Substitutions in a minibinder against a DUF5626 family protein

The target was a DUF5626 family protein from Collinsella aerofaciens.

Target sequence: MIWDSYYNNASGTWTIYYNSPFIYREFKIKIANSLITSAWGQNYTTIGCTVTNESFIWNSKQATYRLNYESMGMTSGIAVLQATMEGSTLHTYAN

Starting binder sequence: SKKAARFQVKNFRITFDFLIKFKKKSKDKKMLKKLIKQAKKINKKVLGDFIDEFDEIADIILNTDDYKAFEKAFKKFEKKVLNLSKYLPQPHND

Here is the predicted structure of the unmutated complex.
Amino acid sequence: MIWDSYYNNASGTWTIYYNSPFIYREFKIKIANSLITSAWGQNYTTIGCTVTNESFIWNSKQATYRLNYESMGMTSGIAVLQATMEGSTLHTYAN
Amino acid sequence: SKKAARFQVKNFRITFDFLIKFKKKSKDKKMLKKLIKQAKKINKKVLGDFIDEFDEIADIILNTDDYKAFEKAFKKFEKKVLNLSKYLPQPHND
Repeated sequence: MIWDSYYNNASGTWTIYYNSPFIYREFKIKIANSLITSAWGQNYTTIGCTVTNESFIWNSKQATYRLNYESMGMTSGIAVLQATMEGSTLHTYAN
Repeated sequence: SKKAARFQVKNFRITFDFLIKFKKKSKDKKMLKKLIKQAKKINKKVLGDFIDEFDEIADIILNTDDYKAFEKAFKKFEKKVLNLSKYLPQPHND
């Protein structure tokens, strides 16, 4: 499932998180003057699956936390949690 | 929001159905306890300390085969999550 949210005039420290059935993930960003000035605290918790690759990449406009995973039944996938500044609006995305 | 709360109810139902299926198939109680602990960690992250009904469900799954009790306990859990709907699940300013 894809999830999008929008928060106008976002500033300060934000916890960005998303829970899908077996994969919880989060990270933190600090927003000042409509820009991401820092991003940290990325972490995940899974139920019955293994993360095979983890990446967290950010700049002043976007922070992206990406997990490649394999389930106990050998099903694999990619979980993305992303924060994007669109003007003064914080746009969050998760799948 | 109510949309977010309903989404989390669906997520936790899928999680609980998986745990029940795992219990029936594997009979590995040690691994079941581990999976329940992982699910509880997620529950705490998403719902905080407001949902004691998770522990009731987990106990039913771990220690019984009483699926009617599970359904009753899940209905209580669902009601509680929907009543917390304004806190679930959204980015928030710390």

All structures and effects on binding described here were computed, and none was tested by experiment.

1. F18N, K45H, V46N and P91F together made a far poorer predicted binder than the starting design, which remained the reference. Originally, binder F18 touched target F22, K45 formed a salt bridge with target E26, V46 met target N19 and Y24, and P91 nestled among target Y7, W14, I16 and T92. The variant could not be placed reliably on the target, so the loss could not be traced to any one change.

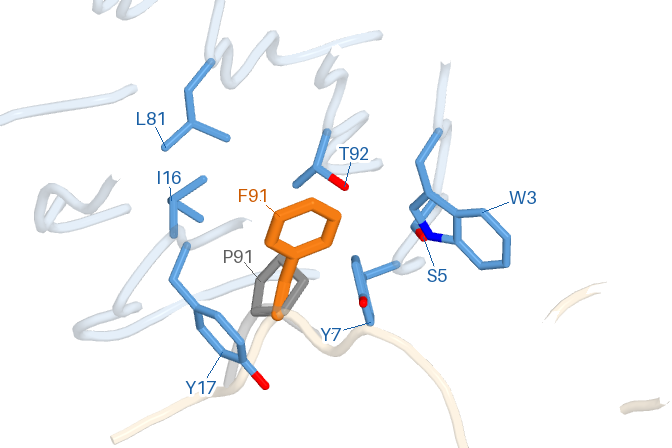
P91F near target Y7, I16 and T92, with the old side chain in gray, the new one in orange and target residues in blue. These views use one predicted model apiece and draw its polar contacts as dashes; the discussion ignores those that don't recur across predictions.

2. T15I with L88D was predicted to be beneficial, and the pair entered the reference. In the binder's first helix, T15 had hydrogen-bonded to the backbone of target P21, whereas isoleucine lay against target P21 and I47. Nonpolar contact plausibly suited this greasy patch better, although the loop substitution may have contributed: D88 grazed target Y17, where leucine had made no steady contact.

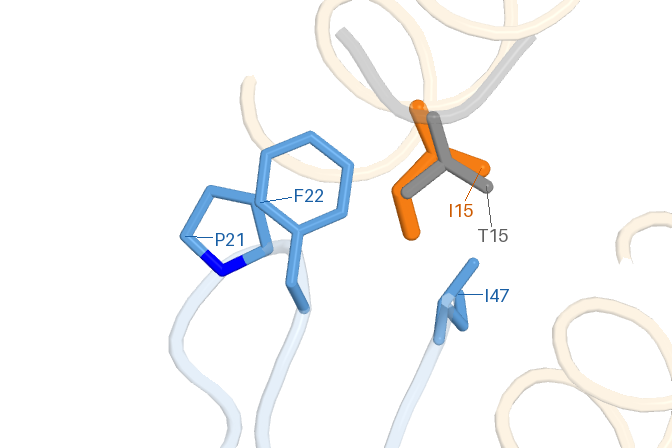
T15I beside target P21, F22 and I47.

3. P91V alone lowered predicted affinity and was discarded. Valine kept the proline's contacts with target Y7, W14 and I16 and added T92, but the neighboring loop residues rearranged. Binder P89 lost its backbone hydrogen bond to target Y17, and Q90 shifted from target Y7 toward W3. Proline restricts its own backbone, so its value may have lain in shaping the loop as well as filling space.

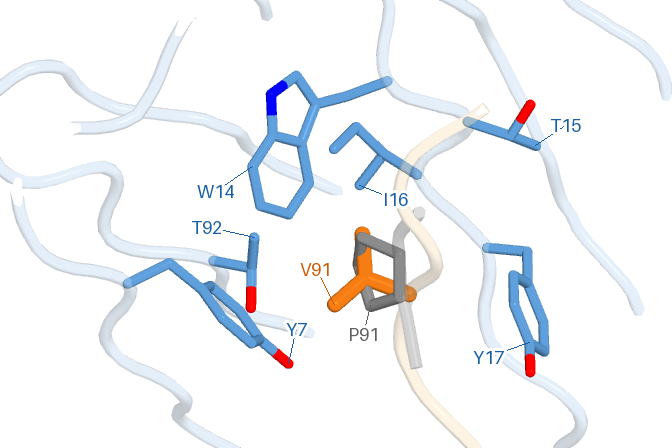
P91V among target Y7, W14, I16 and T92.

4. The combination of F7L, Q90L, P91S and H92P scored below the reference. In the first helix, L7 no longer reached target Y18. In the loop, L90 lacked the former backbone hydrogen bond to target Y17, and the small S91 retained only target Y7. P92, having no amide hydrogen to donate, lost the backbone pairing with target T15. Looser attachment of the binder's tail along this target strand was a likely cause.

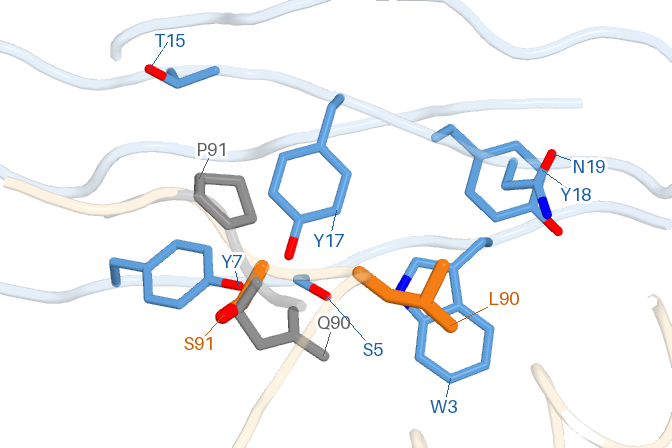
Q90L and P91S near target W3, Y7 and Y17.

5. With F7W, K45V, P91W and H92V, predicted affinity fell sharply, and the reference stood. Binder W7 extended its contacts to target N19 and S20, but nearby N11 lost its hydrogen bond to the target N19 backbone. V45 left target Y24, W91 only skimmed the surface where proline had nestled, and V92 did not pair with target T15. The larger rings may have displaced their neighbors, though no substitution was isolated.

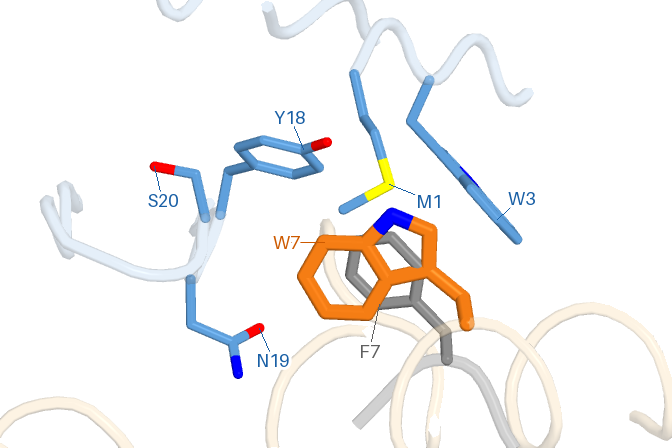
F7W beside target M1, W3, Y18, N19 and S20.

6. F7H, M31K, N43L and P89G jointly scored above the reference and were carried forward. Binder H7 kept the phenylalanine's contacts with target M1, W3 and Y18 while adding a hydrogen bond to Y18, as a ring containing polar nitrogens can. K31 newly brushed target M72, L43 stayed off the interface like its predecessor, and G89 only grazed target Y17, losing a backbone hydrogen bond. Histidine offered the clearest explanation, but the gain belonged to the set.

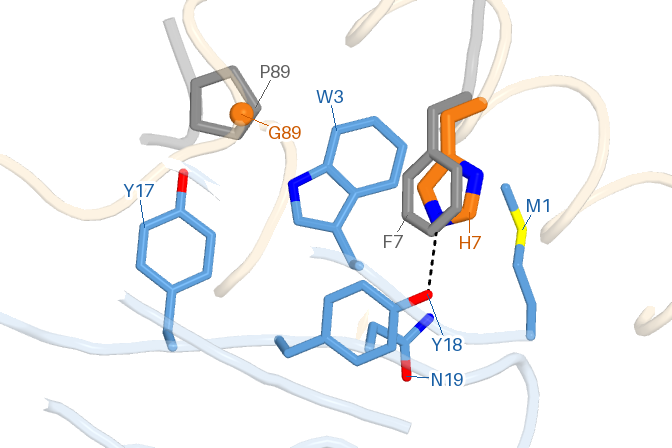
F7H and P89G near target W3, Y17 and Y18.

7. A variant carrying I15Q, K31R, Y87F and Q90V was a much poorer predicted binder and was dropped. Binder Q15 hydrogen-bonded to the target P21 backbone but lost target F22, while V90 gave up hydrogen bonds to target Y7 and Y17. R31 and F87, like the residues they replaced, made little or no contact. Binder Q38 also came away from target T46, I47 and G48, suggesting that the disturbance reached the second helix.

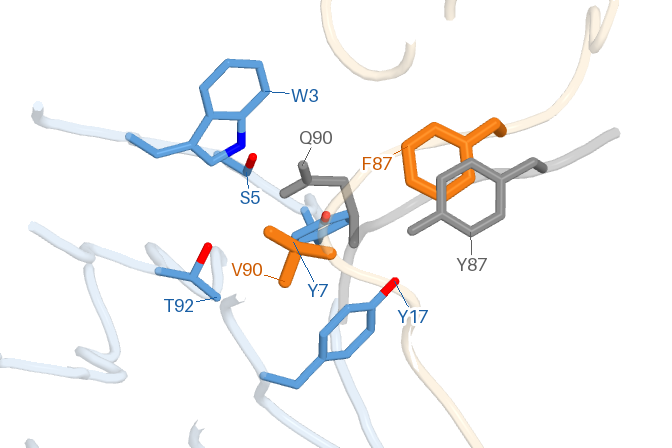
Q90V and Y87F near target W3, Y7 and Y17.

8. The single substitution F18Q was predicted to be deleterious and was not retained. Both side chains touched target F22, so the contacts alone did not explain the result. A flexible, polar amide probably made a poorer partner for that aromatic ring than another ring did.

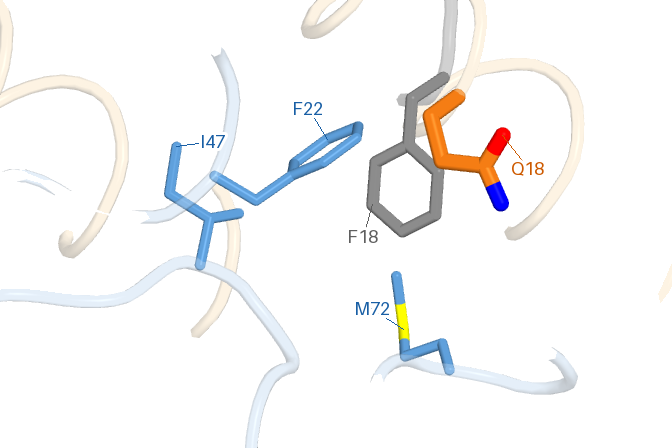
F18Q near target F22, I47 and M72.

9. I15W and P91L scored far below the reference, which was kept. Binder W15 still met target F22 and I47 but lost P21. L91 abandoned target Y7, I16 and T92 for T15 and Y17, and binder Q38 again lost its hydrogen bond to target G48. Either the bulky tryptophan or the repositioned loop could have been responsible.

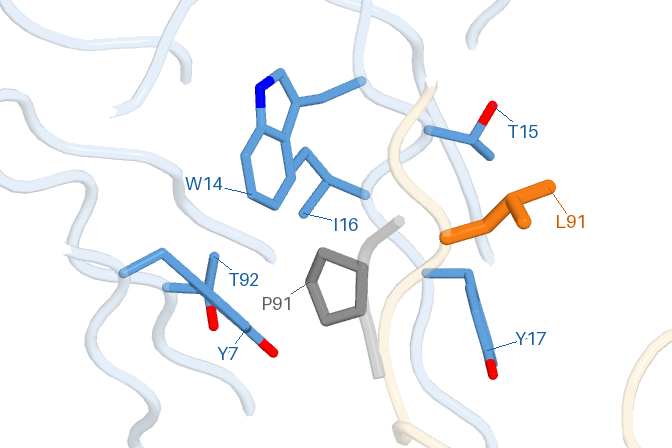
P91L near target Y7, T15, I16 and Y17.

10. Predicted affinity rose with G48P, which joined the reference. Neither glycine nor proline at this binder loop position made steady contact with the target. Elsewhere, binder H7 switched its hydrogen bond from target Y18 to the N19 backbone. The benefit therefore appeared indirect, perhaps because proline stiffened the loop after the second helix.

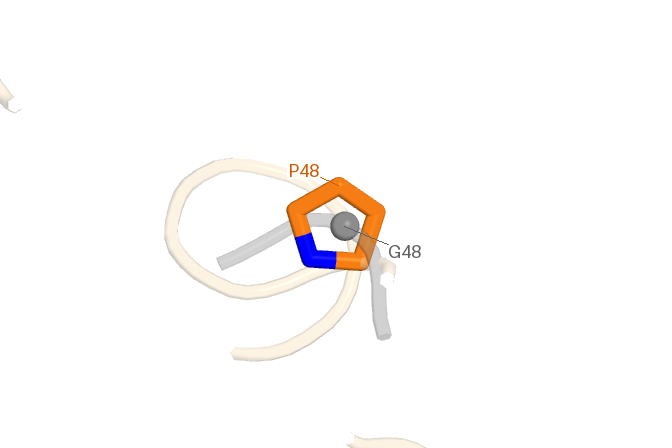
G48P in the binder, with no target residue near enough to be drawn.

11. F18Y with F22Q was predicted to be neutral, leaving the reference unchanged. Binder Y18 preserved the contact with target F22, but both substituted positions lost target M72. This suggested that the methionine contact was dispensable and that tyrosine could supply the ring at position 18.

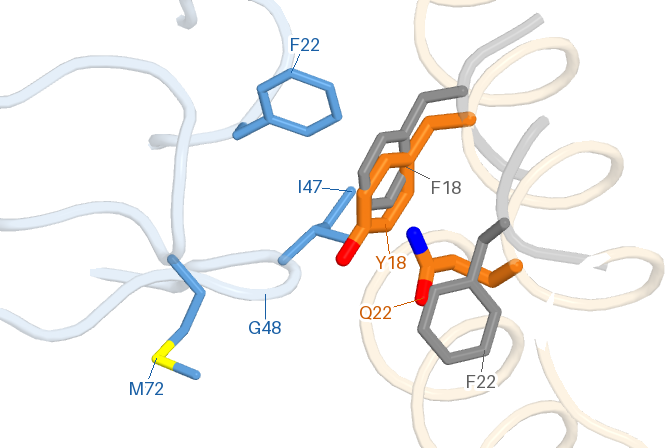
F18Y and F22Q in the binder, near target F22 and M72.

12. D94Y left predicted affinity about level and was not adopted. The binder's terminal aspartate had paired with the target T13 backbone, hydrogen-bonded to target T15 and formed a salt bridge with target K28. Tyrosine held none of these, and the contacts of binder P91 and H92 also thinned. The contacts did not explain this tolerance, although exposed polar interactions often contribute little because water competes for them.

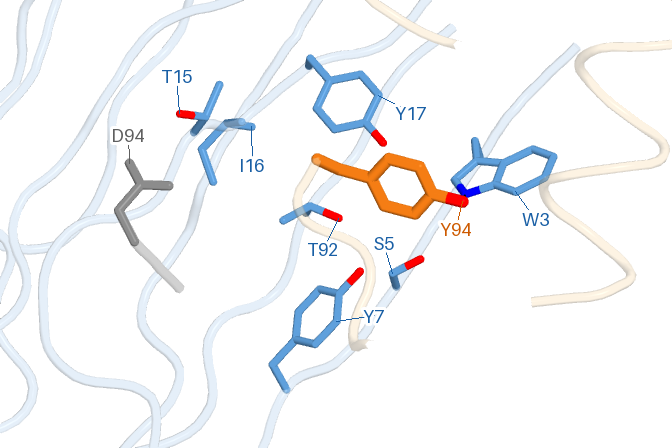
D94Y, with the old binder overlaid on the new pose, and target Y7, T15 and Y17 among the residues drawn.

13. Introducing L35F and A39H into the second helix was predicted to be strongly deleterious, and neither was kept. Binder F35 reached target I47, G48 and M72 more fully than leucine had, and H39 touched target I47 as alanine had. However, binder Q38 lost its hold on target T46, I47 and G48. The added bulk may have pushed the helix away from this target loop.

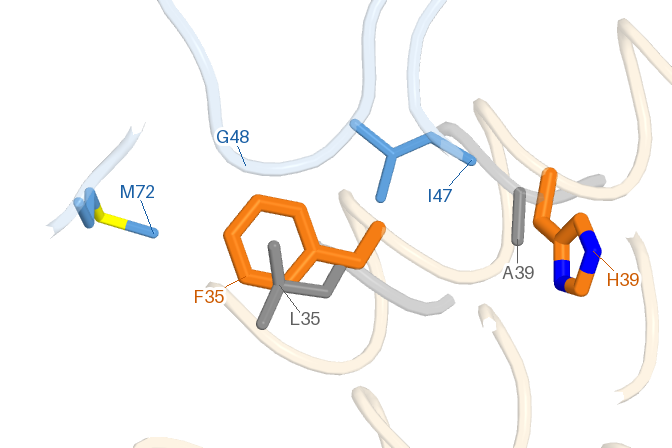
L35F and A39H beside target I47, G48 and M72.

14. Q8A, N11A, A39Q and N93R gave a far poorer predicted binder, with no dependable placement on the target, and were rejected. In the reference, binder Q8 and N11 hydrogen-bonded to target N19, A39 touched target I47, and N93 bonded to the target S11 backbone while resting against W14. Alanine side chains cannot form hydrogen bonds, so losing the anchorage at target N19 was one plausible cause.

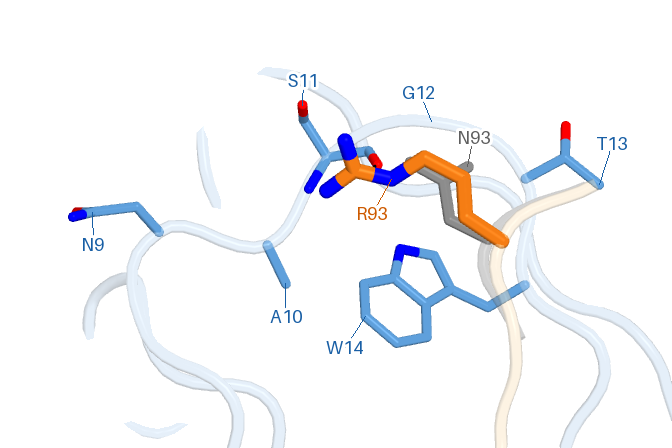
N93R near target S11, G12 and W14.

15. The set I15V, I42M, K45R and D94P scored about the same as the reference and did not replace it. Binder V15 kept target P21, F22 and I47, while M42 retained target Y24 and I47 and reached P21, F22 and I23. R45 preserved the salt bridge with target E26 and added hydrogen bonds to target N43 and T45, whereas P94 lost the aspartate's polar contacts. The conservative changes appeared tolerated, though gains and losses could have canceled.

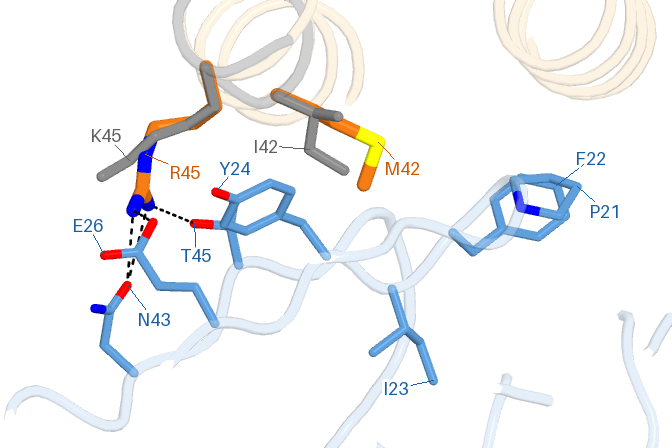
I42M and K45R near target F22, Y24, E26 and T45.

16. Predicted affinity dropped steeply with K3I and F18I, so both were discarded. Binder I3 still touched target W3, and I18 kept target F22 while losing M72. That loss had been tolerated in round 11, so the contacts explained little. Position 18 may have needed a flat ring rather than just a nonpolar side chain, although K3I could also have been costly.

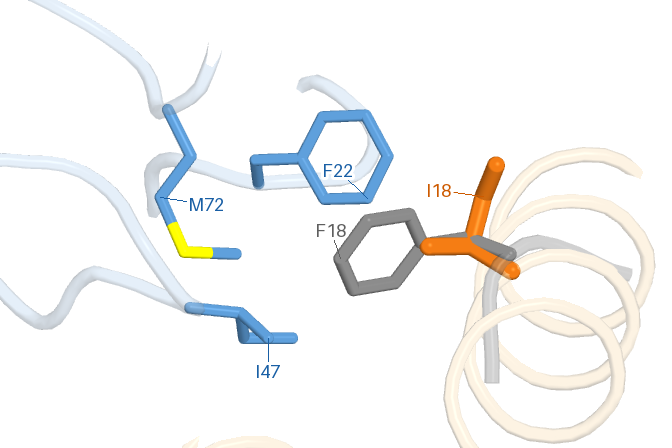
F18I near target F22, I47 and M72.

17. I15V, F18L, L35Q and I42V together scored below the reference. Binder V15 lost target F22, L18 lost target M72, and the shorter V42 lost target N19 and I47. Q35 gained a hydrogen bond to the target G48 backbone as binder Q38 lost its own. Smaller side chains probably left the nonpolar patch less well covered.

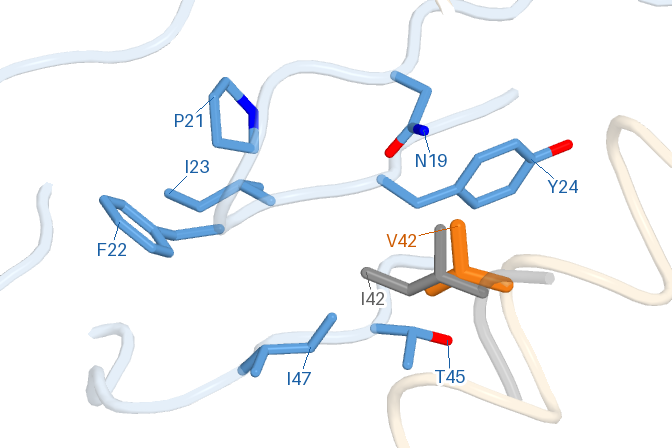
I42V near target N19, Y24, T45 and I47.

The best design was the reference from round 10, which carried F7H, T15I, M31K, N43L, G48P, L88D and P89G. It was a far better predicted binder than the starting design, and its interface was modeled with confidence.

Final binder sequence: SKKAARHQVKNFRIIFDFLIKFKKKSKDKKKLKKLIKQAKKILKKVLPDFIDEFDEIADIILNTDDYKAFEKAFKKFEKKVLNLSKYDGQPHND

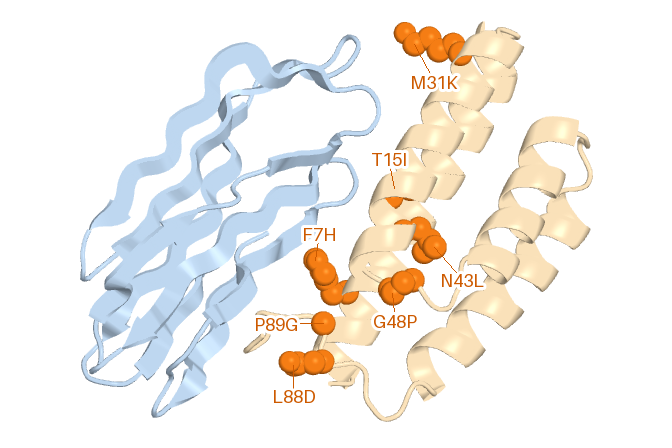
The whole final complex, with the target in pale blue, the binder in pale orange and side chains differing from the start as orange spheres.

The predictions favored nonpolar coverage of target P21, F22 and I47, supplied by binder I14, a medium-sized branched residue at 15, an aromatic ring at 18, and isoleucine or methionine at 42. Favored designs also placed binder H7 against target W3 and Y18, the amides of Q8 and N11 at target N19, Q38 at the target G48 backbone, and a long, positive side chain at 45 beside target Y24 and E26. Most of these preferences were inferred from combined substitutions or retained contacts.

In the binder's tail, the predictions favored P91 among target Y7, W14 and I16, flanked by backbone hydrogen bonds from Q90 and H92 to target Y17 and T15. Proline at binder position 48 helped away from the interface, while positions 22 and 94 tolerated change. The changes to avoid, by these predictions, were replacing binder P91, removing the ring at 18, stripping the amides at 8 and 11, and adding bulk at 15, 35 or 39 that might dislodge Q38.